# Designing a helical minibinder for a GNAT family acetyltransferase

This site asks a binder to satisfy several kinds of chemistry at once. Its strands present small side chains and backbone groups that need hydrogen-bond partners if they are covered, while the surrounding loops and helices mix nonpolar patches with charged arginines. The target is a GNAT family acetyltransferase from the Terrabacteria group, possibly a single domain of it. All structures and binding outcomes described here come from computation, not experiment.

Target sequence: MGELVSLLNQMLARKDRFYYAIIDKATGKALGTFSLMRIDQNNRVIEVGAVTFSPELRGTRIGTEAQYLLARYIFEELNYRRYEWKCDALNLPSRRVAERLGFVYEGTFRQAVVYKGRTRDTDWFVYD

Starting binder, 76 residues: MILERMKKLVKDILSSPNYEEFEDAVTEGQELLYFAEDKKLLSEKQIEEAYQTFLDAVVKRVKEANAALKAEEARN

This is the structural model for those sequences.
């Protein structure tokens, strides 16, 4: 299985979101996606979101290595200070993925979001 | 039905007219996949196929959006 991270650019009307895919070069299959968002240049903070890794990808080090390399770039080349992951507190599988990828739980903001008619608590994780 | 809901979300992703509807469908699809996998509501084969279909749709829609953006830039 080969590893490839492709830059998949801006969606319509949004210029502050960047989508990436992890593609198996041998098969052309998309193994996972993620995006960079909520980019705050003044405070040097950036978030990874829309992270969906297939079971196949999660059984390997590929996703973890990709996040490590991306974090190095963010911190060392772009001179950012925080690399964040946020998810619904009820989305326990998402919490497990964050921890596997090297993000560390920081806290929960109670009722931080209203989504589709209900409030959601938001778990905050940071990459160290 | 989880599989029928996944099919609808995939269709919504592929036909999304803007970022907000795209992101909404992607978020719901991710949550449904994780939930179905965590609660073992689908077989391993069904889960693998659902992830593949979902991920292919996300990639395809983003590539189409990028191609449209490049075409617009070329006209300017």
């Amino acid at each position: 299985m080969g590893e490839l991270v492709s830059l998949l650019n801006q969606m319509l009307a949004r210029k502050d979101r960047f989508y990436y895919a992890i593609i198996d070069k041998a098969t052309g299959k998309a193994l996972g996606t993620f995006s960079l968002m909520r980019i705050d240049q003044n405070n040097r903070v950036i978030e990874v979101g829309a992270v969906t890794f297939s079971p196949e990808l999660r059984g390997t080090r590929i996703g973890t290595e990709a996040q490590y390399l991306l974090a190095r770039y963010i911190f060392e080349e772009l001179n950012y200070r925080r690399y964040e992951w946020k998810c619904d507190a009820l989305n326990l599988p998402s919490r497990r993925v964050a921890e596997r990828l090297g993000f560390v739980y920081e806290g929960t903001f109670r009722q931080a979001v209203v989504y589709k008619g209900r409030t959601r608590d938001t778990d905050w994780f940071v990459y160290d | 039905m989880i599989l029928e809901r996944m099919k609808k979300l995939v269709k919504d992703i592929l036909s999304s007219p803007n970022y907000e509807e795209f992101e909404d469908a992607v978020t719901e699809g991710q949550e449904l996949l994780y939930f179905a996998e965590d609660k073992k509501l689908l077989s391993e084969k069904q889960i693998e196929e659902a992830y593949q279909t979902f991920l292919d749709a996300v990639v395809k829609r983003v590539k189409e959006a990028n191609a449209a953006l490049k075409a617009e830039e070329a006209r300017n």

The binder engages the site with its second and third helices. Each mutant is built on the running best and compared with it. Target residues are always labelled as such; all others belong to the binder.

## Phe22Met, Leu32Ile, Tyr34Ser and Val59Ile

With Phe22Met, Leu32Ile, Tyr34Ser and Val59Ile, computed binding stays about level, so the starting design remains the running best. Serine at 34 still touches target Pro93 but lacks tyrosine's hydrogen bond to the backbone of target Val51. Met22 adds target Met11, and Ile59 settles against target Leu8, Ala21 and Thr33, which may offset that loss. Position 32 stays out of the interface.

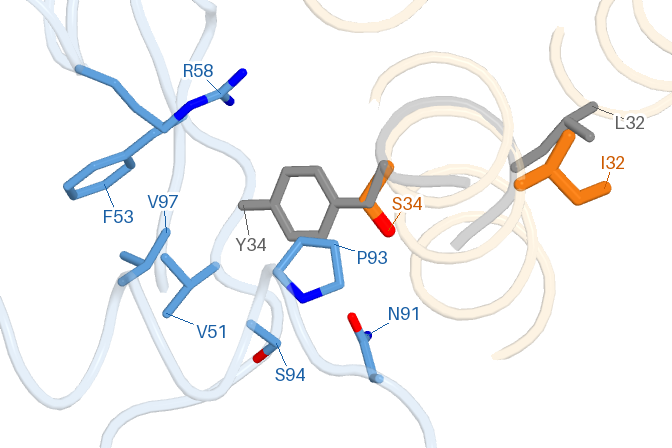
Tyr34Ser and Leu32Ile near target Val51, Pro93 and Ser94, with old side chains in gray, new ones in orange and target residues in blue. Dashes in these pictures mark polar contacts in a single prediction; the text goes by what most predictions agree on, which may be fewer bonds.

## Tyr19Pro, Leu55Asn and Lys63Arg

Tyr19Pro, Leu55Asn and Lys63Arg together are predicted to strengthen binding, and all are carried forward. In the third helix, Leu55 simply covers the target from Ala30 to Thr33, along with Thr52. Asparagine is similar in size but hydrogen-bonds to target Thr33 and the backbone of target Leu31 and Thr52, plausibly suiting this polar surface better. Pro19 gives up tyrosine's hydrogen bonds to target Arg17 and Tyr19, and position 63 has no lasting contact.

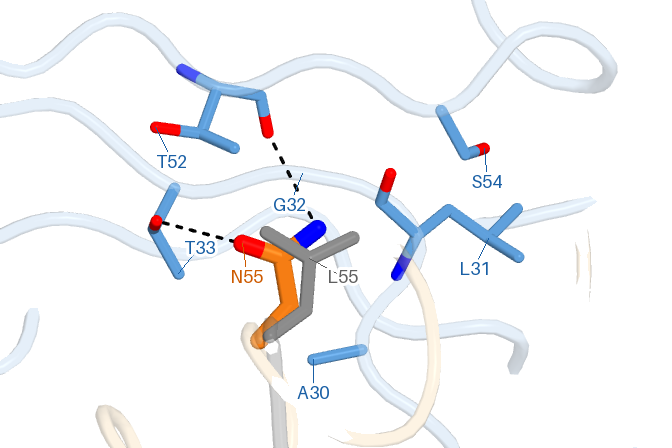
Leu55Asn beside target Leu31, Thr33 and Thr52.

## Asn18Ile, Phe54His, Asp56Tyr and Val58Glu

Computed binding goes down sharply with Asn18Ile, Phe54His, Asp56Tyr and Val58Glu. The complex cannot be modelled reliably, so only the old contacts offer clues. Asp56 hydrogen-bonds to the backbone of target Ala30, while Phe54 and Val58 cover target Thr52 and Thr33. Putting a charge in place of that valine may be especially costly.

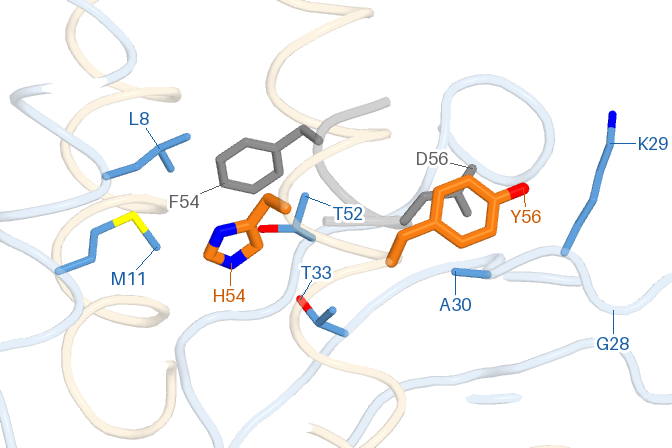
Asp56Tyr and Phe54His near target Ala30, Thr33 and Thr52.

## Tyr34Gly, Asn55Thr, Val59Ile and Arg61Leu

Combining Tyr34Gly, Asn55Thr, Val59Ile and Arg61Leu is predicted to diminish binding greatly, and leaves the binder's placement uncertain. Glycine removes the ring beside target Pro93 and tends to destabilize helices, while threonine may be too short for Asn55's hydrogen bonds. Ile59, tolerated earlier, is a less likely cause.

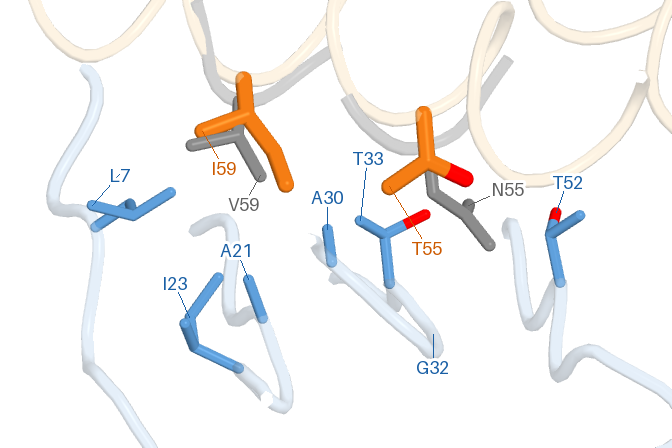
Asn55Thr and Val59Ile, laid onto the earlier design's pose, near target Ala21, Thr33 and Thr52.

## Glu23Pro, Glu48Arg and Arg63Gln

Glu23Pro, Glu48Arg and Arg63Gln leave predicted binding essentially unchanged and are not kept. Position 23 loses its salt bridges to target Arg14 and Arg17, suggesting they are dispensable. Arg48 removes a like-charge pairing with target Glu56, but also a hydrogen bond to its backbone. Gln63 only grazes target Leu8.

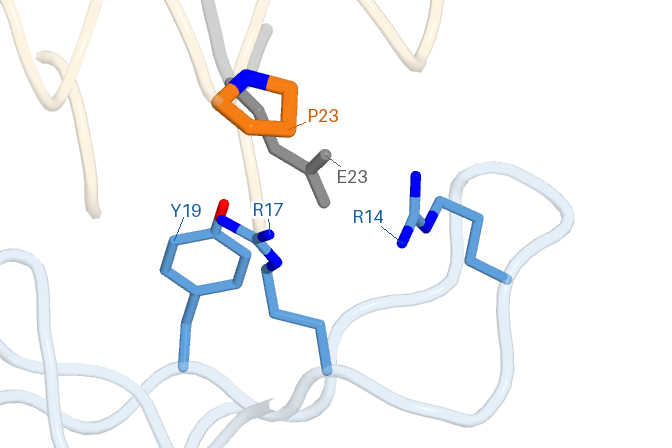
Glu23Pro beside target Arg14, Arg17 and Tyr19.

## Gln30Ser and Phe54Tyr

Computed binding goes up with Gln30Ser and Phe54Tyr, making this mutant the running best. The shorter Ser30 trades a hydrogen bond to the backbone of target Val51 for one to target Thr52, and Tyr54 rests against that threonine as phenylalanine did. Tyr34 also gains target Val97. A small residue at 30 may let the second helix seat better, though neither mutation is tested alone.

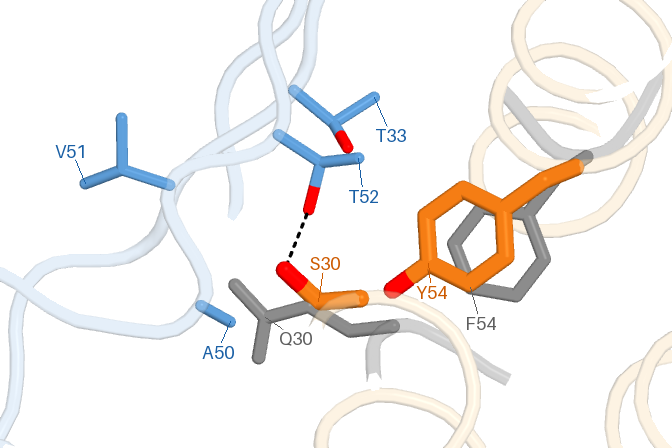
Gln30Ser and Phe54Tyr around target Val51 and Thr52.

## Phe22Ile, Ser30Ile, Tyr51His and Tyr54Lys

The set Phe22Ile, Ser30Ile, Tyr51His and Tyr54Lys is predicted to weaken binding severely. No dependable arrangement emerges. Three aromatic side chains are replaced, including Tyr51, which spans target Thr52 to Pro55, and isoleucine cannot supply Ser30's hydrogen bond. The blame cannot be divided.

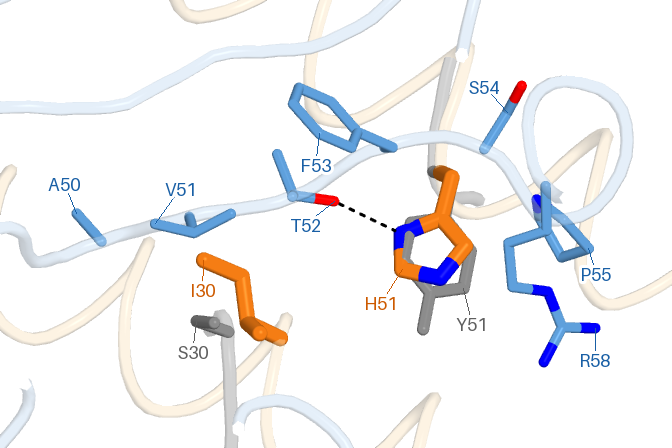
Tyr51His and Ser30Ile by the target stretch from Ala50 to Pro55.

## Ile47Leu and Val62Met

Ile47Leu with Val62Met is predicted to diminish binding. Leu47 makes poorer contact with target Pro55 than isoleucine, and Asn55 loses its bond to the backbone of target Leu31. Met62 extends valine's contact with target Tyr19 to target Leu7 and Tyr20, but that reach evidently does not compensate here.

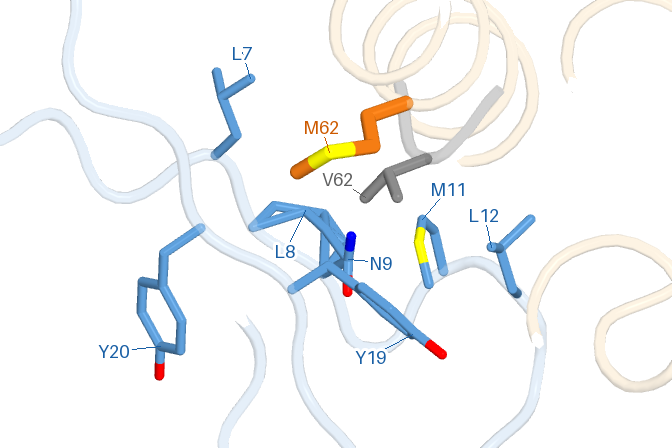
Val62Met near target Leu7, Tyr19 and Tyr20.

## Glu28Asp and Tyr54Lys

With Glu28Asp and Tyr54Lys, computed binding goes down steeply. The shorter Asp28 exchanges a salt bridge to target Lys116 for a hydrogen bond to target Tyr115. Lys54 still meets target Thr52, even hydrogen-bonding to it, while Glu48 loses target Glu56. Both Lys54 mutants fare badly, hinting that a flexible, charged chain substitutes poorly for the ring.

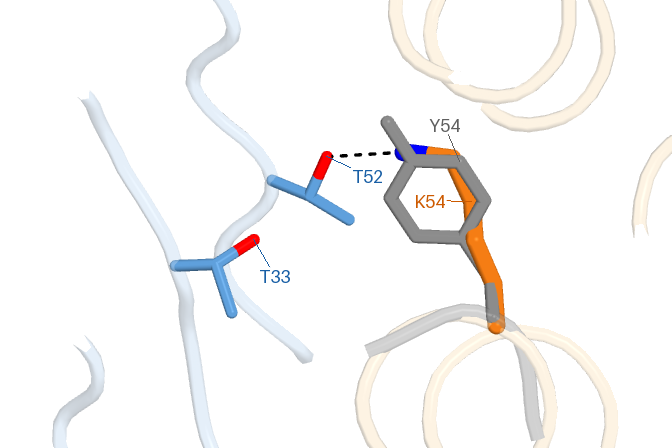
Tyr54Lys beside target Thr33 and Thr52.

## Glu23Met and Asp56Gln

The pair Glu23Met and Asp56Gln is predicted to weaken binding greatly. Met23 swaps salt bridges to target Arg14 and Arg17 for contact with target Tyr19 and Met37, and Gln56 loses the bond to the backbone of target Ala30. Since Pro23 shed the same salt bridges without evident cost, suspicion falls on losing Asp56 or on methionine's bulk.

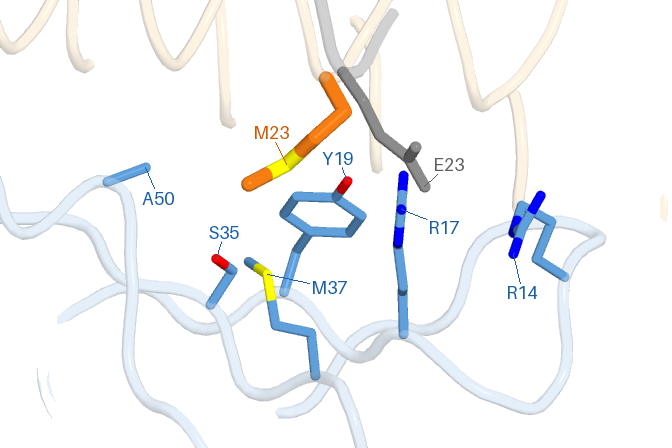
Glu23Met among target Arg14, Arg17, Tyr19 and Met37.

## Pro19Leu and Phe22Asn

Computed binding goes down with Pro19Leu and Phe22Asn. Pro19 touches target Arg14 and Phe22 lies against target Leu12 and Tyr19, whereas neither replacement holds a contact. Methionine was tolerated at 22, so this spot probably needs nonpolar bulk, which asparagine lacks.

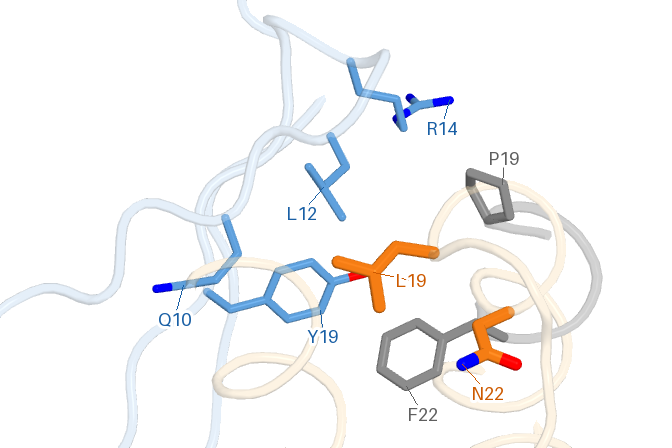
Pro19Leu and Phe22Asn near target Leu12, Arg14 and Tyr19.

## Ser30Trp, Tyr34Gly, Val62Leu and Arg63Phe

Ser30Trp, Tyr34Gly, Val62Leu and Arg63Phe are predicted to diminish binding drastically, with no trustworthy model of the complex. Tryptophan may crowd target Thr52 where serine fits, and glycine again strips away the ring that reaches target Val51, Pro93 and Val97.

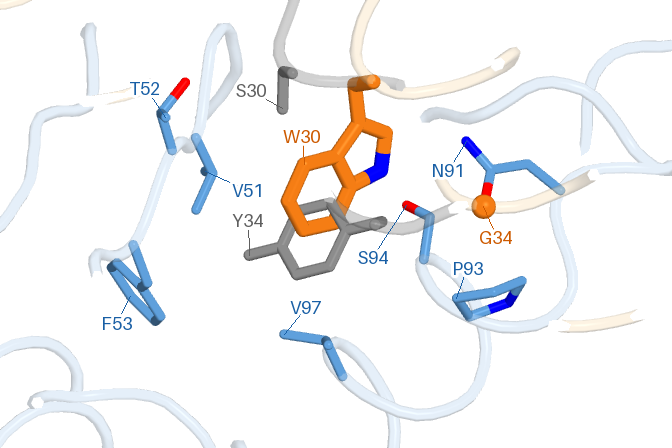
Tyr34Gly and Ser30Trp near target Val51, Thr52, Pro93 and Val97.

## Glu23Ala, Lys39Phe, Val62Met and Ala65Gly

Together, Glu23Ala, Lys39Phe, Val62Met and Ala65Gly are predicted to boost binding, and all four join the running best. Ala23 gives up the salt bridges and, with Val26, meets target Tyr19. Phe39 reaches target Pro93, which lysine did not, giving a ring-on-proline contact that is often favorable.

Met62 now lies along target Leu8, Asn9, Gln10 and Tyr20, while Gly65 relinquishes target Leu12. Because Val62Met also appeared in a mutant with weaker predicted binding, its value may depend on its neighbors, perhaps on room left by Gly65.

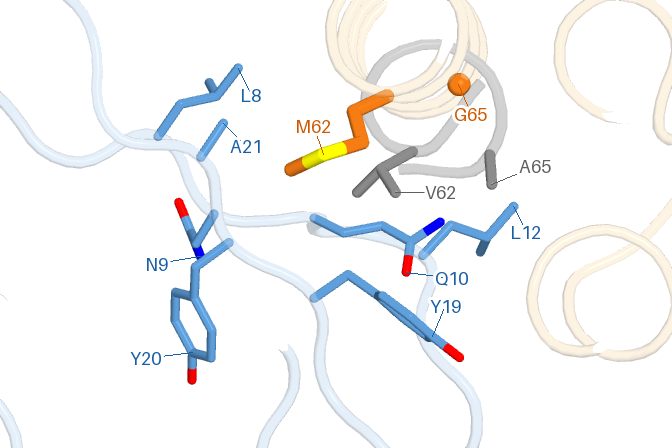
Val62Met and Ala65Gly near target Leu8, Gln10, Leu12 and Tyr20.

## Asn55Leu and Met62Gly

Asn55Leu and Met62Gly make computed binding go down a long way. Leucine touches more of the target than asparagine does, but cannot hydrogen-bond to target Thr52. Gly62 keeps only a glancing contact with target Leu8, and Ala23 and Val26 lose target Tyr19. The result fits a preference for asparagine at 55, though removing methionine could also explain it.

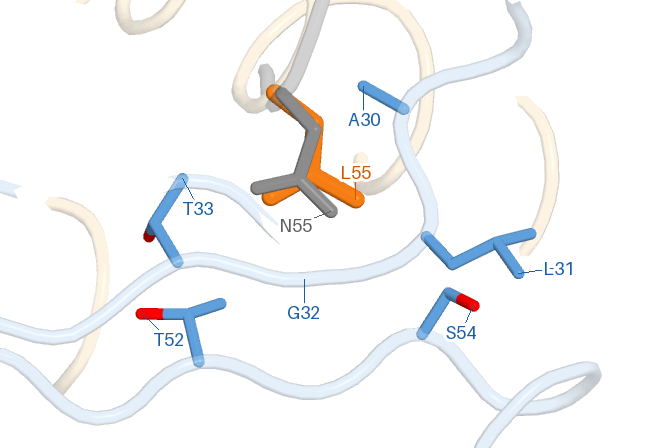
Asn55Leu beside target Ala30, Gly32, Thr33 and Thr52.

## Thr27Asp and Leu69Gln

Thr27Asp plus Leu69Gln is predicted to strengthen binding, and both are carried forward. Threonine only brushes target Arg17 and Tyr19, whereas aspartate forms a salt bridge with the first and a hydrogen bond with the second. Gln69 keeps target Met11 but loses target Leu12. Asp27 is the likelier contributor, restoring an acidic partner that the arginine lost with Glu23.

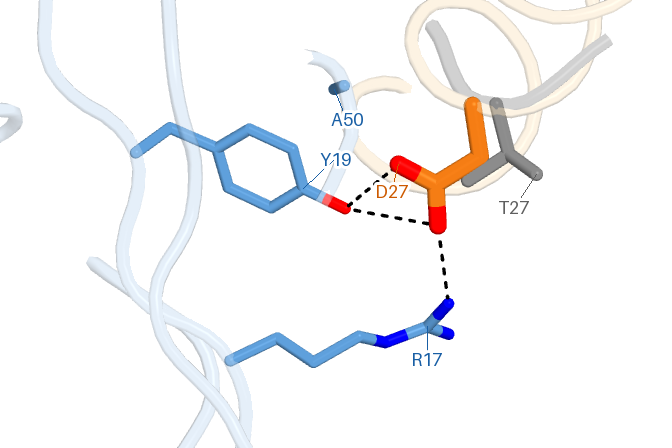
Thr27Asp beside target Arg17 and Tyr19.

## Tyr34His and Glu48Phe

Computed binding goes down for Tyr34His with Glu48Phe. Histidine preserves the bond to the backbone of target Val51, but its smaller ring loses target Trp85 and Ser94. Phe48 lies against target Pro55 and Glu56 and forfeits a hydrogen bond to target Ser54. Either loss could matter.

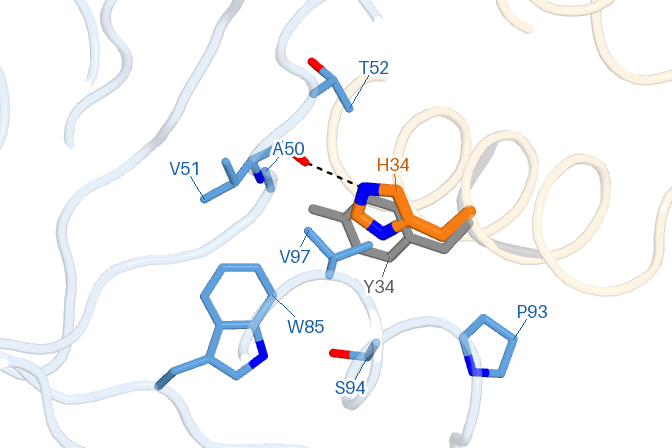
Tyr34His among target Val51, Trp85, Pro93 and Val97.

## Glu20Trp, Asp27Met and Tyr34Lys

Glu20Trp, Asp27Met and Tyr34Lys are predicted to weaken binding profoundly, and the binder's position becomes unclear. The acids that pair with target Arg14 and Arg17 both disappear. Lysine also brings a charge to the largely nonpolar patch around target Trp85, Pro93 and Val97, where it probably fits poorly.

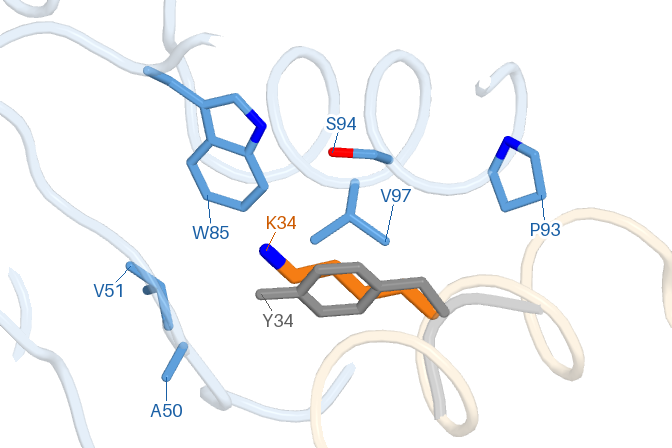
Tyr34Lys, laid onto the earlier design's pose, near target Trp85, Pro93 and Val97.

## The overall best design

The best design is the mutant that adds Thr27Asp and Leu69Gln. It also carries Tyr19Pro, Glu23Ala, Gln30Ser, Lys39Phe, Phe54Tyr, Leu55Asn, Val62Met, Lys63Arg and Ala65Gly. Its predicted binding is far stronger than the starting design's, and its interface is modelled with confidence.

Final sequence: MILERMKKLVKDILSSPNPEEFADAVDEGSELLYFAEDFKLLSEKQIEEAYQTYNDAVVKRMREGNAAQKAEEARN

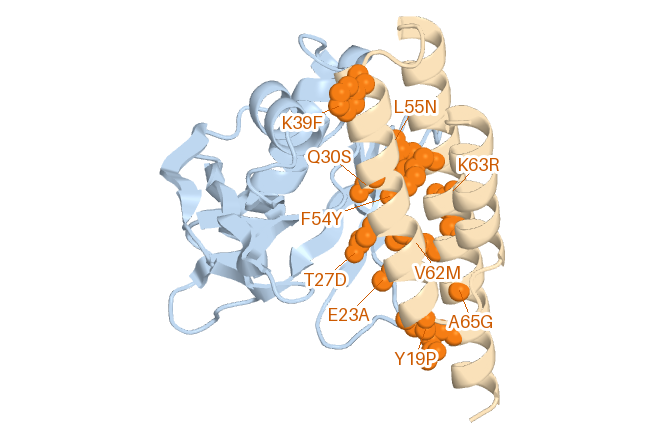
The whole final complex, with the target in pale blue, the binder in pale orange and side chains that differ from the start as orange spheres.

## What this target wants from a binder

Every mutant combines mutations, so individual preferences are inferred. At the center, the predictions favor small polar residues framed by rings: Asn55 hydrogen-bonding to target Thr52, Ser30 nearby, and Tyr51 and Tyr54 against the same stretch. Tyr34 both bonds to the backbone of target Val51 and covers the patch around target Pro93, assisted by Phe39, although serine at 34 is tolerated in one early mutant.

Around this center, they favor nonpolar side chains at 22, 47 and 62, a small one at 23, and retaining Asp56. Acids at 20, 27, 37 and 38 pair with target Arg14, Arg17, Arg100 and Arg96, respectively.

The choices to avoid, judging from the mutants with weaker predicted binding, are bulky nonpolar residues at 30, glycine at 34 or 62, lysine at 34 or 54, asparagine at 22, and replacements for Asn55 that sacrifice its hydrogen bonds.